# Editing a minibinder against N(6)-L-threonylcarbamoyladenine synthase

The target, N(6)-L-threonylcarbamoyladenine synthase from Chloroflexota: MGVELSIDTSTRYAGVALSRDGEVMAELTWRSERNHSVELIPAVEYLLRRQGIGMRDVKGIILARGPGSFSALRVGVATAKALAWAQKAPIVGIGTLELEAFPYIGTGIPVCALIGAGRGQVAAAIYKGNEATSPLKEESPAGICTPEELCLPIKERTIFVGEGLPEVASKIRELLGGRALVVDARPPTRRPGVLARIGFQRLQGEETDNVNTLEPLYLRGPSISAPKAS

The starting design, a 78-residue minibinder: MKRKLPFILREGGITLKLSFDVDDDDDDDDDDDDDDPLTEKDVKKLVKVRAKELMKFFPDNAEEVQAMFEESLKKLKQ

The site spans a strand edge and neighbouring helices. The binder's first strand pairs with target Glu27 and Thr29, while its two helices lie against a surface that includes target Ile41, Met55, Ala78 and Trp85. An aspartate-rich binder loop passes target Arg34 and His36.

All structures and binding outcomes here come from a prediction model, not from experiments. Each mutant is built on the best design so far, the incumbent, and compared with it.

## F57N

F57N weakens predicted binding and is dropped. Phe57, in the binder's first helix, rests against target Ile41, Glu45, Leu48 and Met55. A small polar amide is probably a poor match for this mostly greasy patch, although the model cannot place the mutant reliably enough to show its contacts.

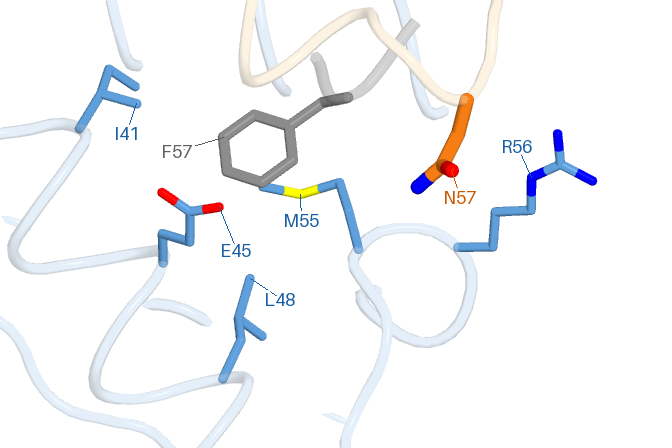
F57N laid onto the earlier pose near target Ile41, Leu48 and Met55, with the old side chain gray, the new one orange and target residues blue. The close-ups each come from a single predicted structure, whose polar contacts are dashed; some don't hold up in repeat predictions, and the text doesn't count them.

## M68F

With M68F, predicted binding is stronger, and the mutant becomes the incumbent. Met68, in the binder's second helix, touches only target Trp85. Phenylalanine keeps that contact and adds target Lys81, Ala82 and Val211. The broad, rigid ring seems to cover this surface better than a flexible chain does.

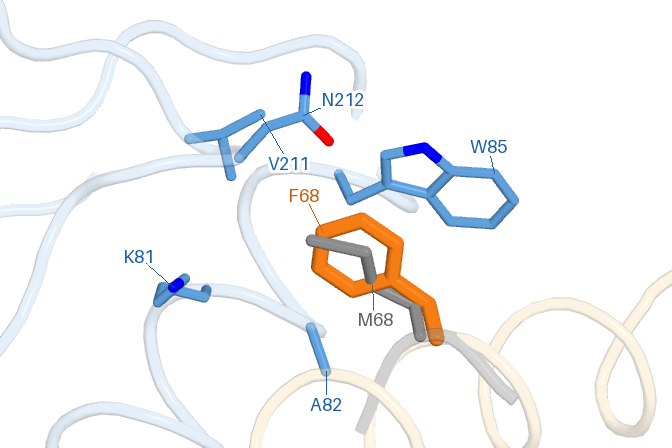
M68F beside target Lys81, Ala82, Trp85 and Val211.

## E53M

E53M makes the design less likely to bind, by the model, so the binder keeps Glu53. This first-helix residue lies against target Ile41, and methionine also reaches target Thr79 and Leu83. Meanwhile, binder Leu76 loses target Val77. The contacts offer no clear explanation, but extra hydrophobic reach is evidently not enough.

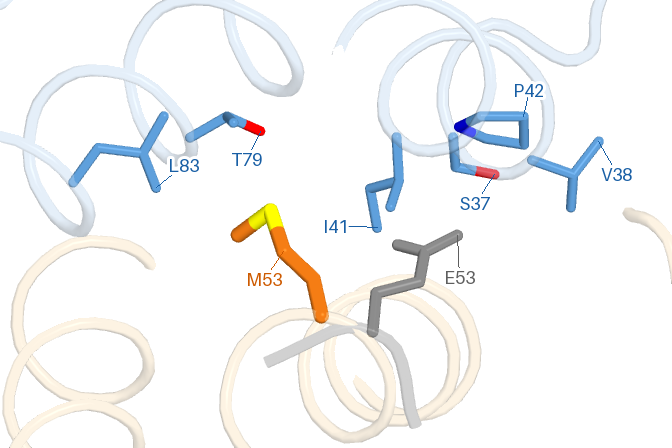
E53M with target Ile41, Thr79 and Leu83.

## V49T

V49T leaves predicted binding about the same and is not kept. Val49, in the binder's first helix, touches target Val38, whereas the similarly sized but more polar threonine has no steady partner. Binder Glu53 gains a contact with target Pro42, which may offset the loss.

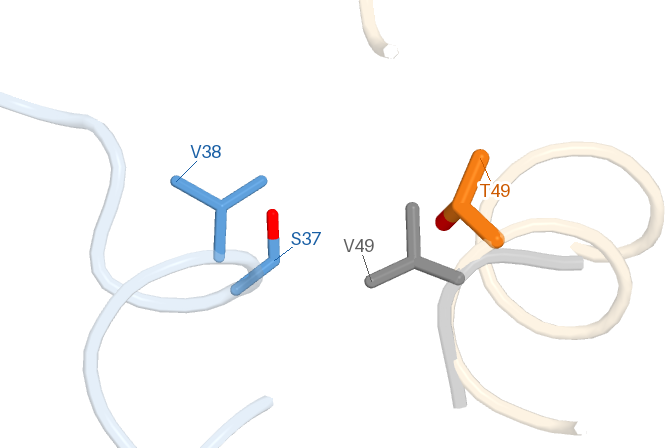
V49T near target Ser37 and Val38.

## L76F

L76F strengthens predicted binding and joins M68F in the incumbent. Near the binder's C-terminus, Leu76 sits among target Arg74, Val77, Ala78, Glu215 and Pro216. Phenylalanine retains them all and adds target Lys81, which binder Ser72 now touches too. The ring plausibly fills the space more fully, using the hydrocarbon stems of charged side chains as packing surface.

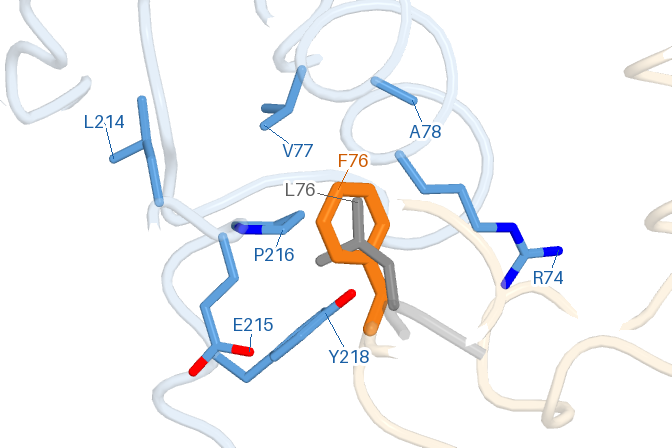
L76F among target Arg74, Val77, Ala78, Glu215 and Pro216.

## L5A + F7D + L38I + L73M

Predicted binding is weaker for L5A + F7D + L38I + L73M, and the incumbent stays. In the binder's first strand, Ala5 gives up target Trp30 and Glu39, and Asp7 gives up target Leu28 and Tyr46. The binder shifts, losing backbone hydrogen bonds to target Glu27 and Thr29. Binder Ile38 trades target Arg74 for Ser71, while binder Met73 adds target Val75. Stripping hydrophobic bulk from the strand is a likely cause, though no edit is isolated.

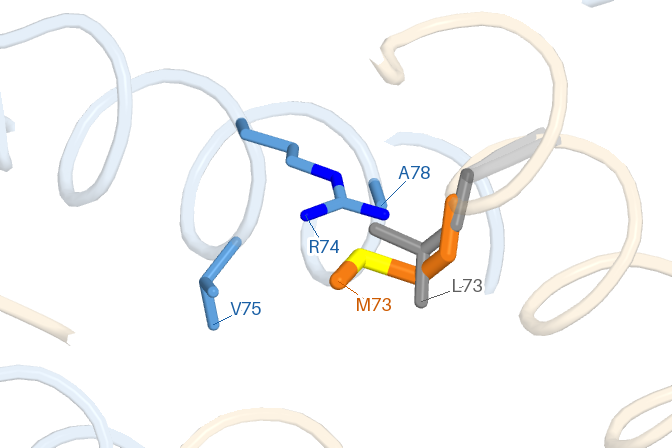
L73M beside target Arg74, Val75 and Ala78.

## G12F + D34P + D35Y + F76Y

The mutant G12F + D34P + D35Y + F76Y is far less likely to bind, by the model, and is discarded. Binder position 12 only grazes target Met25 either way. In the binder's loop, Pro34 loses aspartate's hydrogen bonds to target Ser69, Phe70 and Ser71, and Tyr35 moves from target Phe70 to Ile144 and Arg220. Binder Tyr76 hydrogen-bonds to target Lys81 and the Leu214 backbone but loses target Val77 and Ala78. The pose also shifts, so the loop edits, the new hydroxyl or both could be responsible.

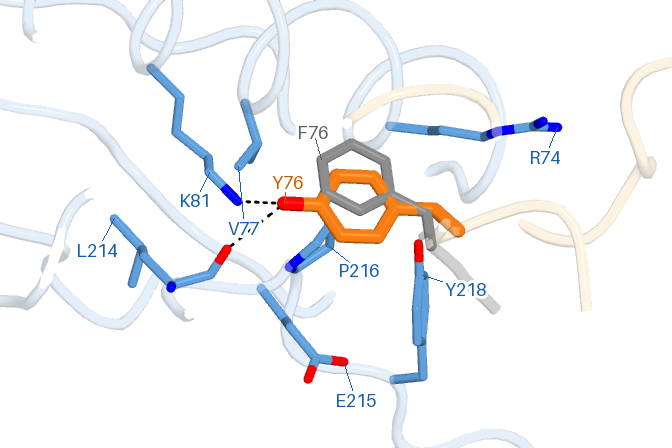
F76Y among target Arg74, Val77, Lys81 and Leu214.

## F57I

F57I gives much weaker predicted binding, so Phe57 stays in the binder. Isoleucine holds target Ile41 and Met55 but misses Leu48, and binder Val65 loses target Trp85. Taken with F57N, this suggests that hydrophobicity alone is insufficient and that the patch suits the reach and flat shape of a ring.

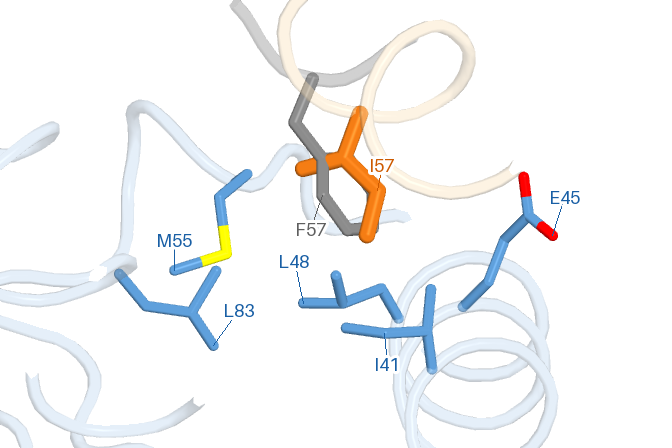
F57I with target Ile41, Leu48 and Met55.

## F7Y + I8T + D36E + L46V

Together, F7Y + I8T + D36E + L46V weaken predicted binding, and none is kept. Binder Tyr7 leaves target Tyr46 for Trp30, Ala43 and a hydrogen bond to the Glu39 backbone. Binder Thr8 preserves the backbone pairing with target Thr29. Binder Glu36 loses a backbone hydrogen bond to target Arg74, and Val46 gives up only glancing contacts. The cost cannot be pinned on any one change.

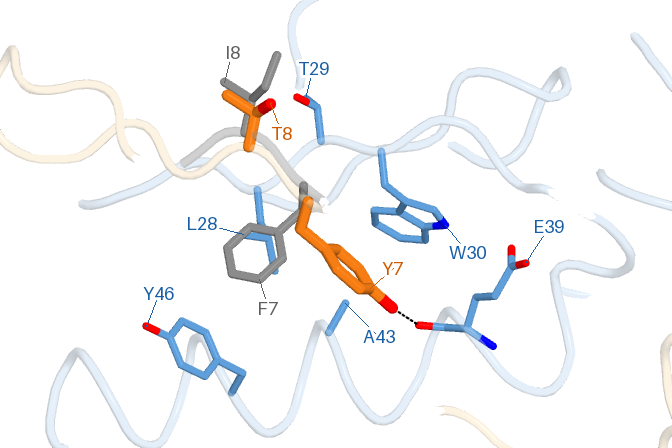
F7Y + I8T near target Leu28, Thr29, Trp30, Glu39 and Tyr46.

## L9G

By the model, L9G is less likely to bind, and it is set aside. Binder Leu9 lies against target Arg50, a contact glycine loses. The binder also moves, separating its Leu5 from target Trp30 and Glu39 and breaking its Arg3 salt bridge to target Glu39. Glycine's flexibility may loosen the strand well beyond the edited position.

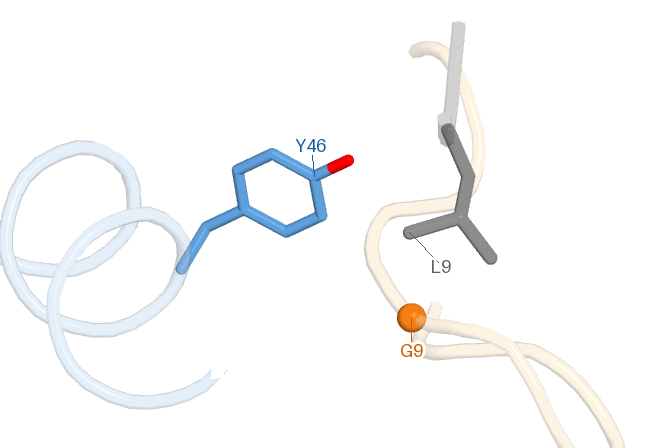
L9G near target Tyr46, with the old binder laid onto the new pose.

## F7V + D36Q + L73E + F76I

F7V + D36Q + L73E + F76I has weaker predicted binding than the incumbent and is dropped. Binder Val7 swaps target Leu28 and Tyr46 for Trp30, while binder Gln36 and Glu73 both lose target Arg74. Binder Ile76 retains only target Ala78 and Pro216. Thinner packing around the binder's C-terminus is a reasonable suspect, but the edits' effects cannot be separated.

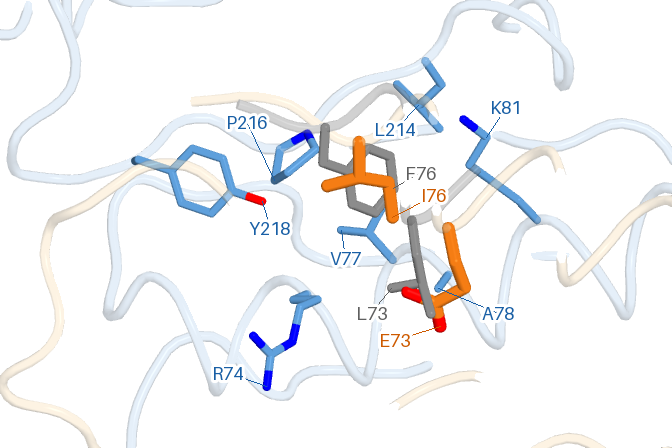
L73E + F76I among target Arg74, Val77, Ala78 and Pro216.

## I8L + L16F + E53M + L73W

With I8L + L16F + E53M + L73W, predicted binding weakens, leaving the incumbent in place. Contacts at binder positions 8 and 16 are unchanged, and binder Met53 adds target Glu45. Binder Trp73 trades target Ala78 for Val75, while binder Leu38 loses target Arg74. The bulky indole may disturb its neighbours, though E53M was already unfavorable alone.

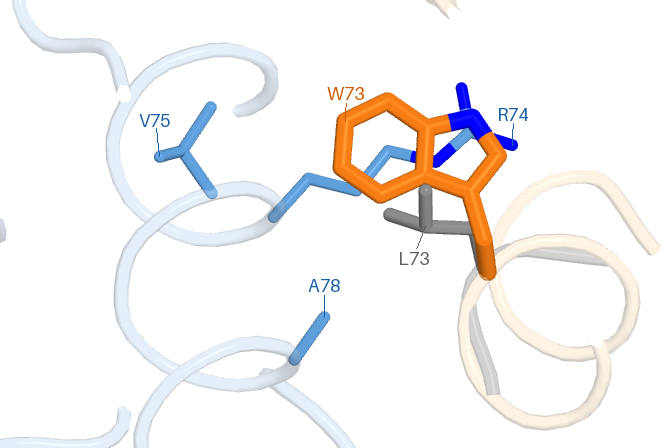
L73W beside target Arg74, Val75 and Ala78.

## R3Q + E64L + F68L + F76M

The model finds R3Q + E64L + F68L + F76M far less likely to bind, so it is rejected. The edits remove binder Arg3, which forms salt bridges with target Glu33 and Glu39, and binder Glu64, which touches target Trp85. They also replace both rings that improved earlier predictions. Those losses may add up, but there is no trustworthy pose to inspect.

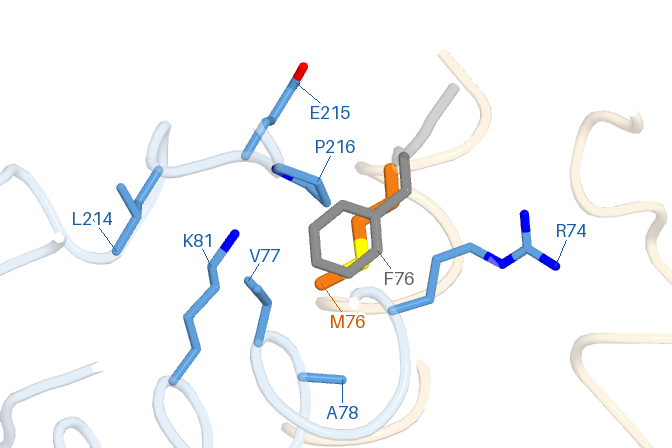
F76M with target Arg74, Val77, Lys81 and Pro216.

## D25F

Predicted binding is essentially unchanged by D25F, which is not carried forward. Asp25, in the binder's loop, only brushes target Val38, and phenylalanine finds no lasting contact. A ring apparently offers little without a surface to settle on.

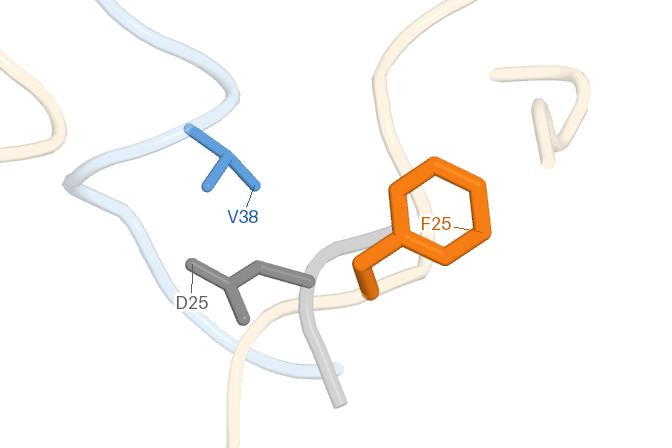
D25F near target Val38.

## V65L

V65L yields weaker predicted binding, and valine stays. From the binder's second helix, Val65 meets target Ala82, Trp85 and Ala86. Leucine loses Ala86, and binder Phe69, Ser72 and Leu73 each shed a contact, although the first helix gains some. The longer side chain may nudge the second helix out of its seat.

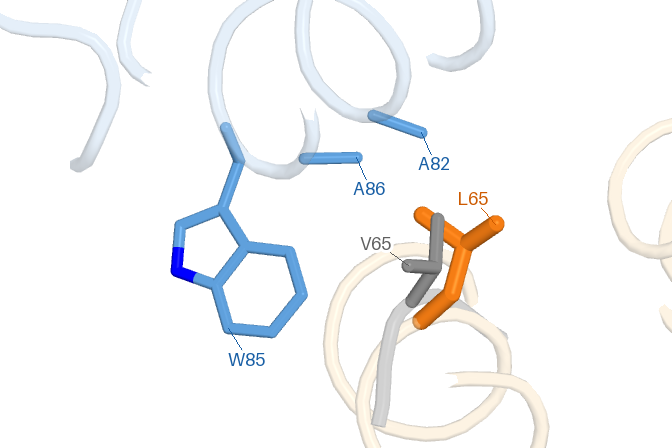
V65L beside target Ala82, Trp85 and Ala86.

## F7V + V43I + R50T + E53Q

Predicted binding is stronger for F7V + V43I + R50T + E53Q, the new incumbent. Binder Val7 holds target Leu28 and exchanges Tyr46 for Trp30, while binder Leu9 and Phe20 now reach Leu28 too. Binder Ile43 has no steady target contact. Binder Thr50 gives up arginine's hydrogen bonds to target Ser37 and Thr79, and binder Gln53 stays on target Ile41.

Closer strand packing could help, as could having fewer charges beside the hydrophobic Ile41. No single edit earns the credit, and F7V also appeared in a losing combination.

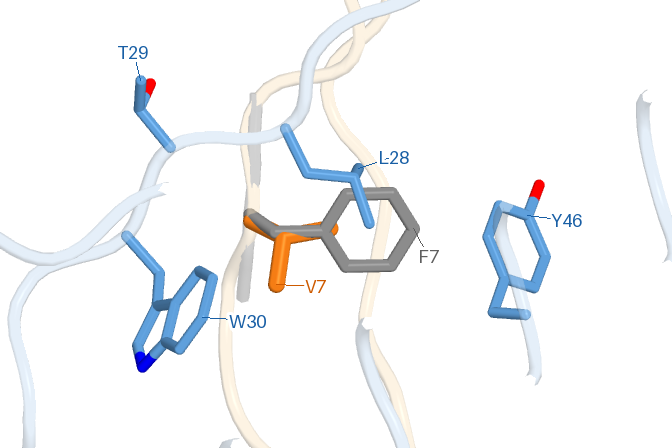
F7V with target Leu28, Thr29, Trp30 and Tyr46.

## I8Y

I8Y is about as likely to bind as the incumbent, by the model, so the binder keeps Ile8. Either residue pairs with target Thr29 through its backbone, which probably explains why the side chain matters little.

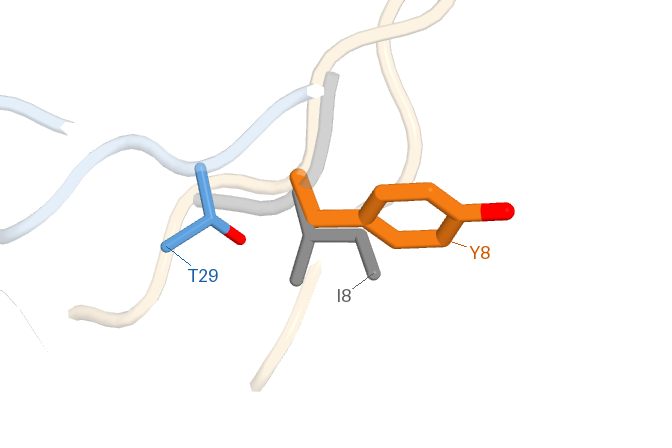
I8Y beside target Thr29.

## L18E + D30E

L18E + D30E makes the design more likely to bind, by the model, and both edits are kept. In the binder's second strand, Glu18 replaces leucine's packing against target Tyr46 with a hydrogen bond. In the loop, binder Glu30 loses a backbone hydrogen bond to target Arg34 but lies along target Arg34, Asn35 and His36, bonding to both the backbone and side chain of His36. Glutamate's reach may suit these polar partners, though either edit could account for the gain.

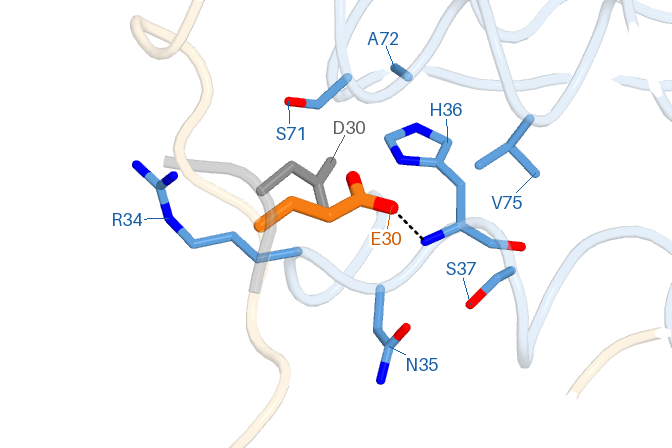
D30E near target Arg34, Asn35 and His36.

## The resulting design

The best design overall carries F7V + L18E + D30E + V43I + R50T + E53Q + M68F + L76F, and its predicted binding is much stronger than the starting design's.

Its sequence: MKRKLPVILREGGITLKESFDVDDDDDDDEDDDDDDPLTEKDIKKLVKVTAKQLMKFFPDNAEEVQAFFEESLKKFKQ

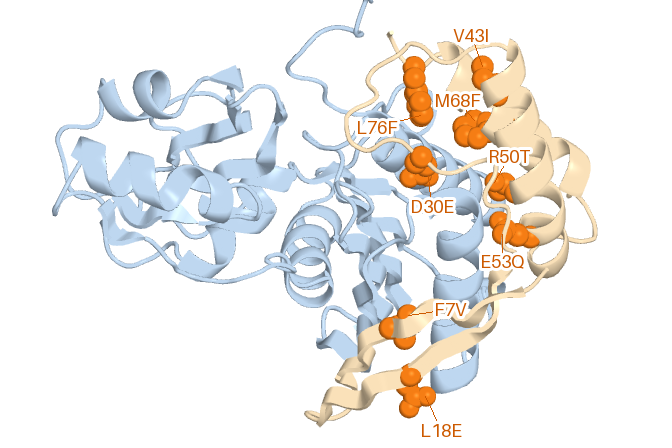
The whole final complex, with the target pale blue, the binder pale orange and side chains that differ from the start as orange spheres.

## What this target wants

The predictions favor phenylalanine at three binder positions, each supported by single edits: 57 against target Ile41, Leu48 and Met55; 68 against target Lys81, Ala82 and Trp85; and 76 against target Arg74, Val77 and Pro216. More bulk is not always preferred, since binder position 65 does better with valine than leucine.

They also favor a first strand that stays paired with target Glu27 and Thr29, with binder Leu5, Val7 and Leu9 covering target Leu28 and Trp30. Binder position 8 is more permissive. The best design has polar side chains at binder positions 18, 30 and 53, hydrogen-bonding to target Tyr46, His36 and Ser37 respectively, though these residues arrived only in combinations.

By the model, the changes to avoid in the binder are a smaller side chain at 57, glycine at 9, methionine at 53 and leucine at 65. Replacing binder Leu73 or Phe76 also deserves caution, as every combination that does so has weaker predicted binding.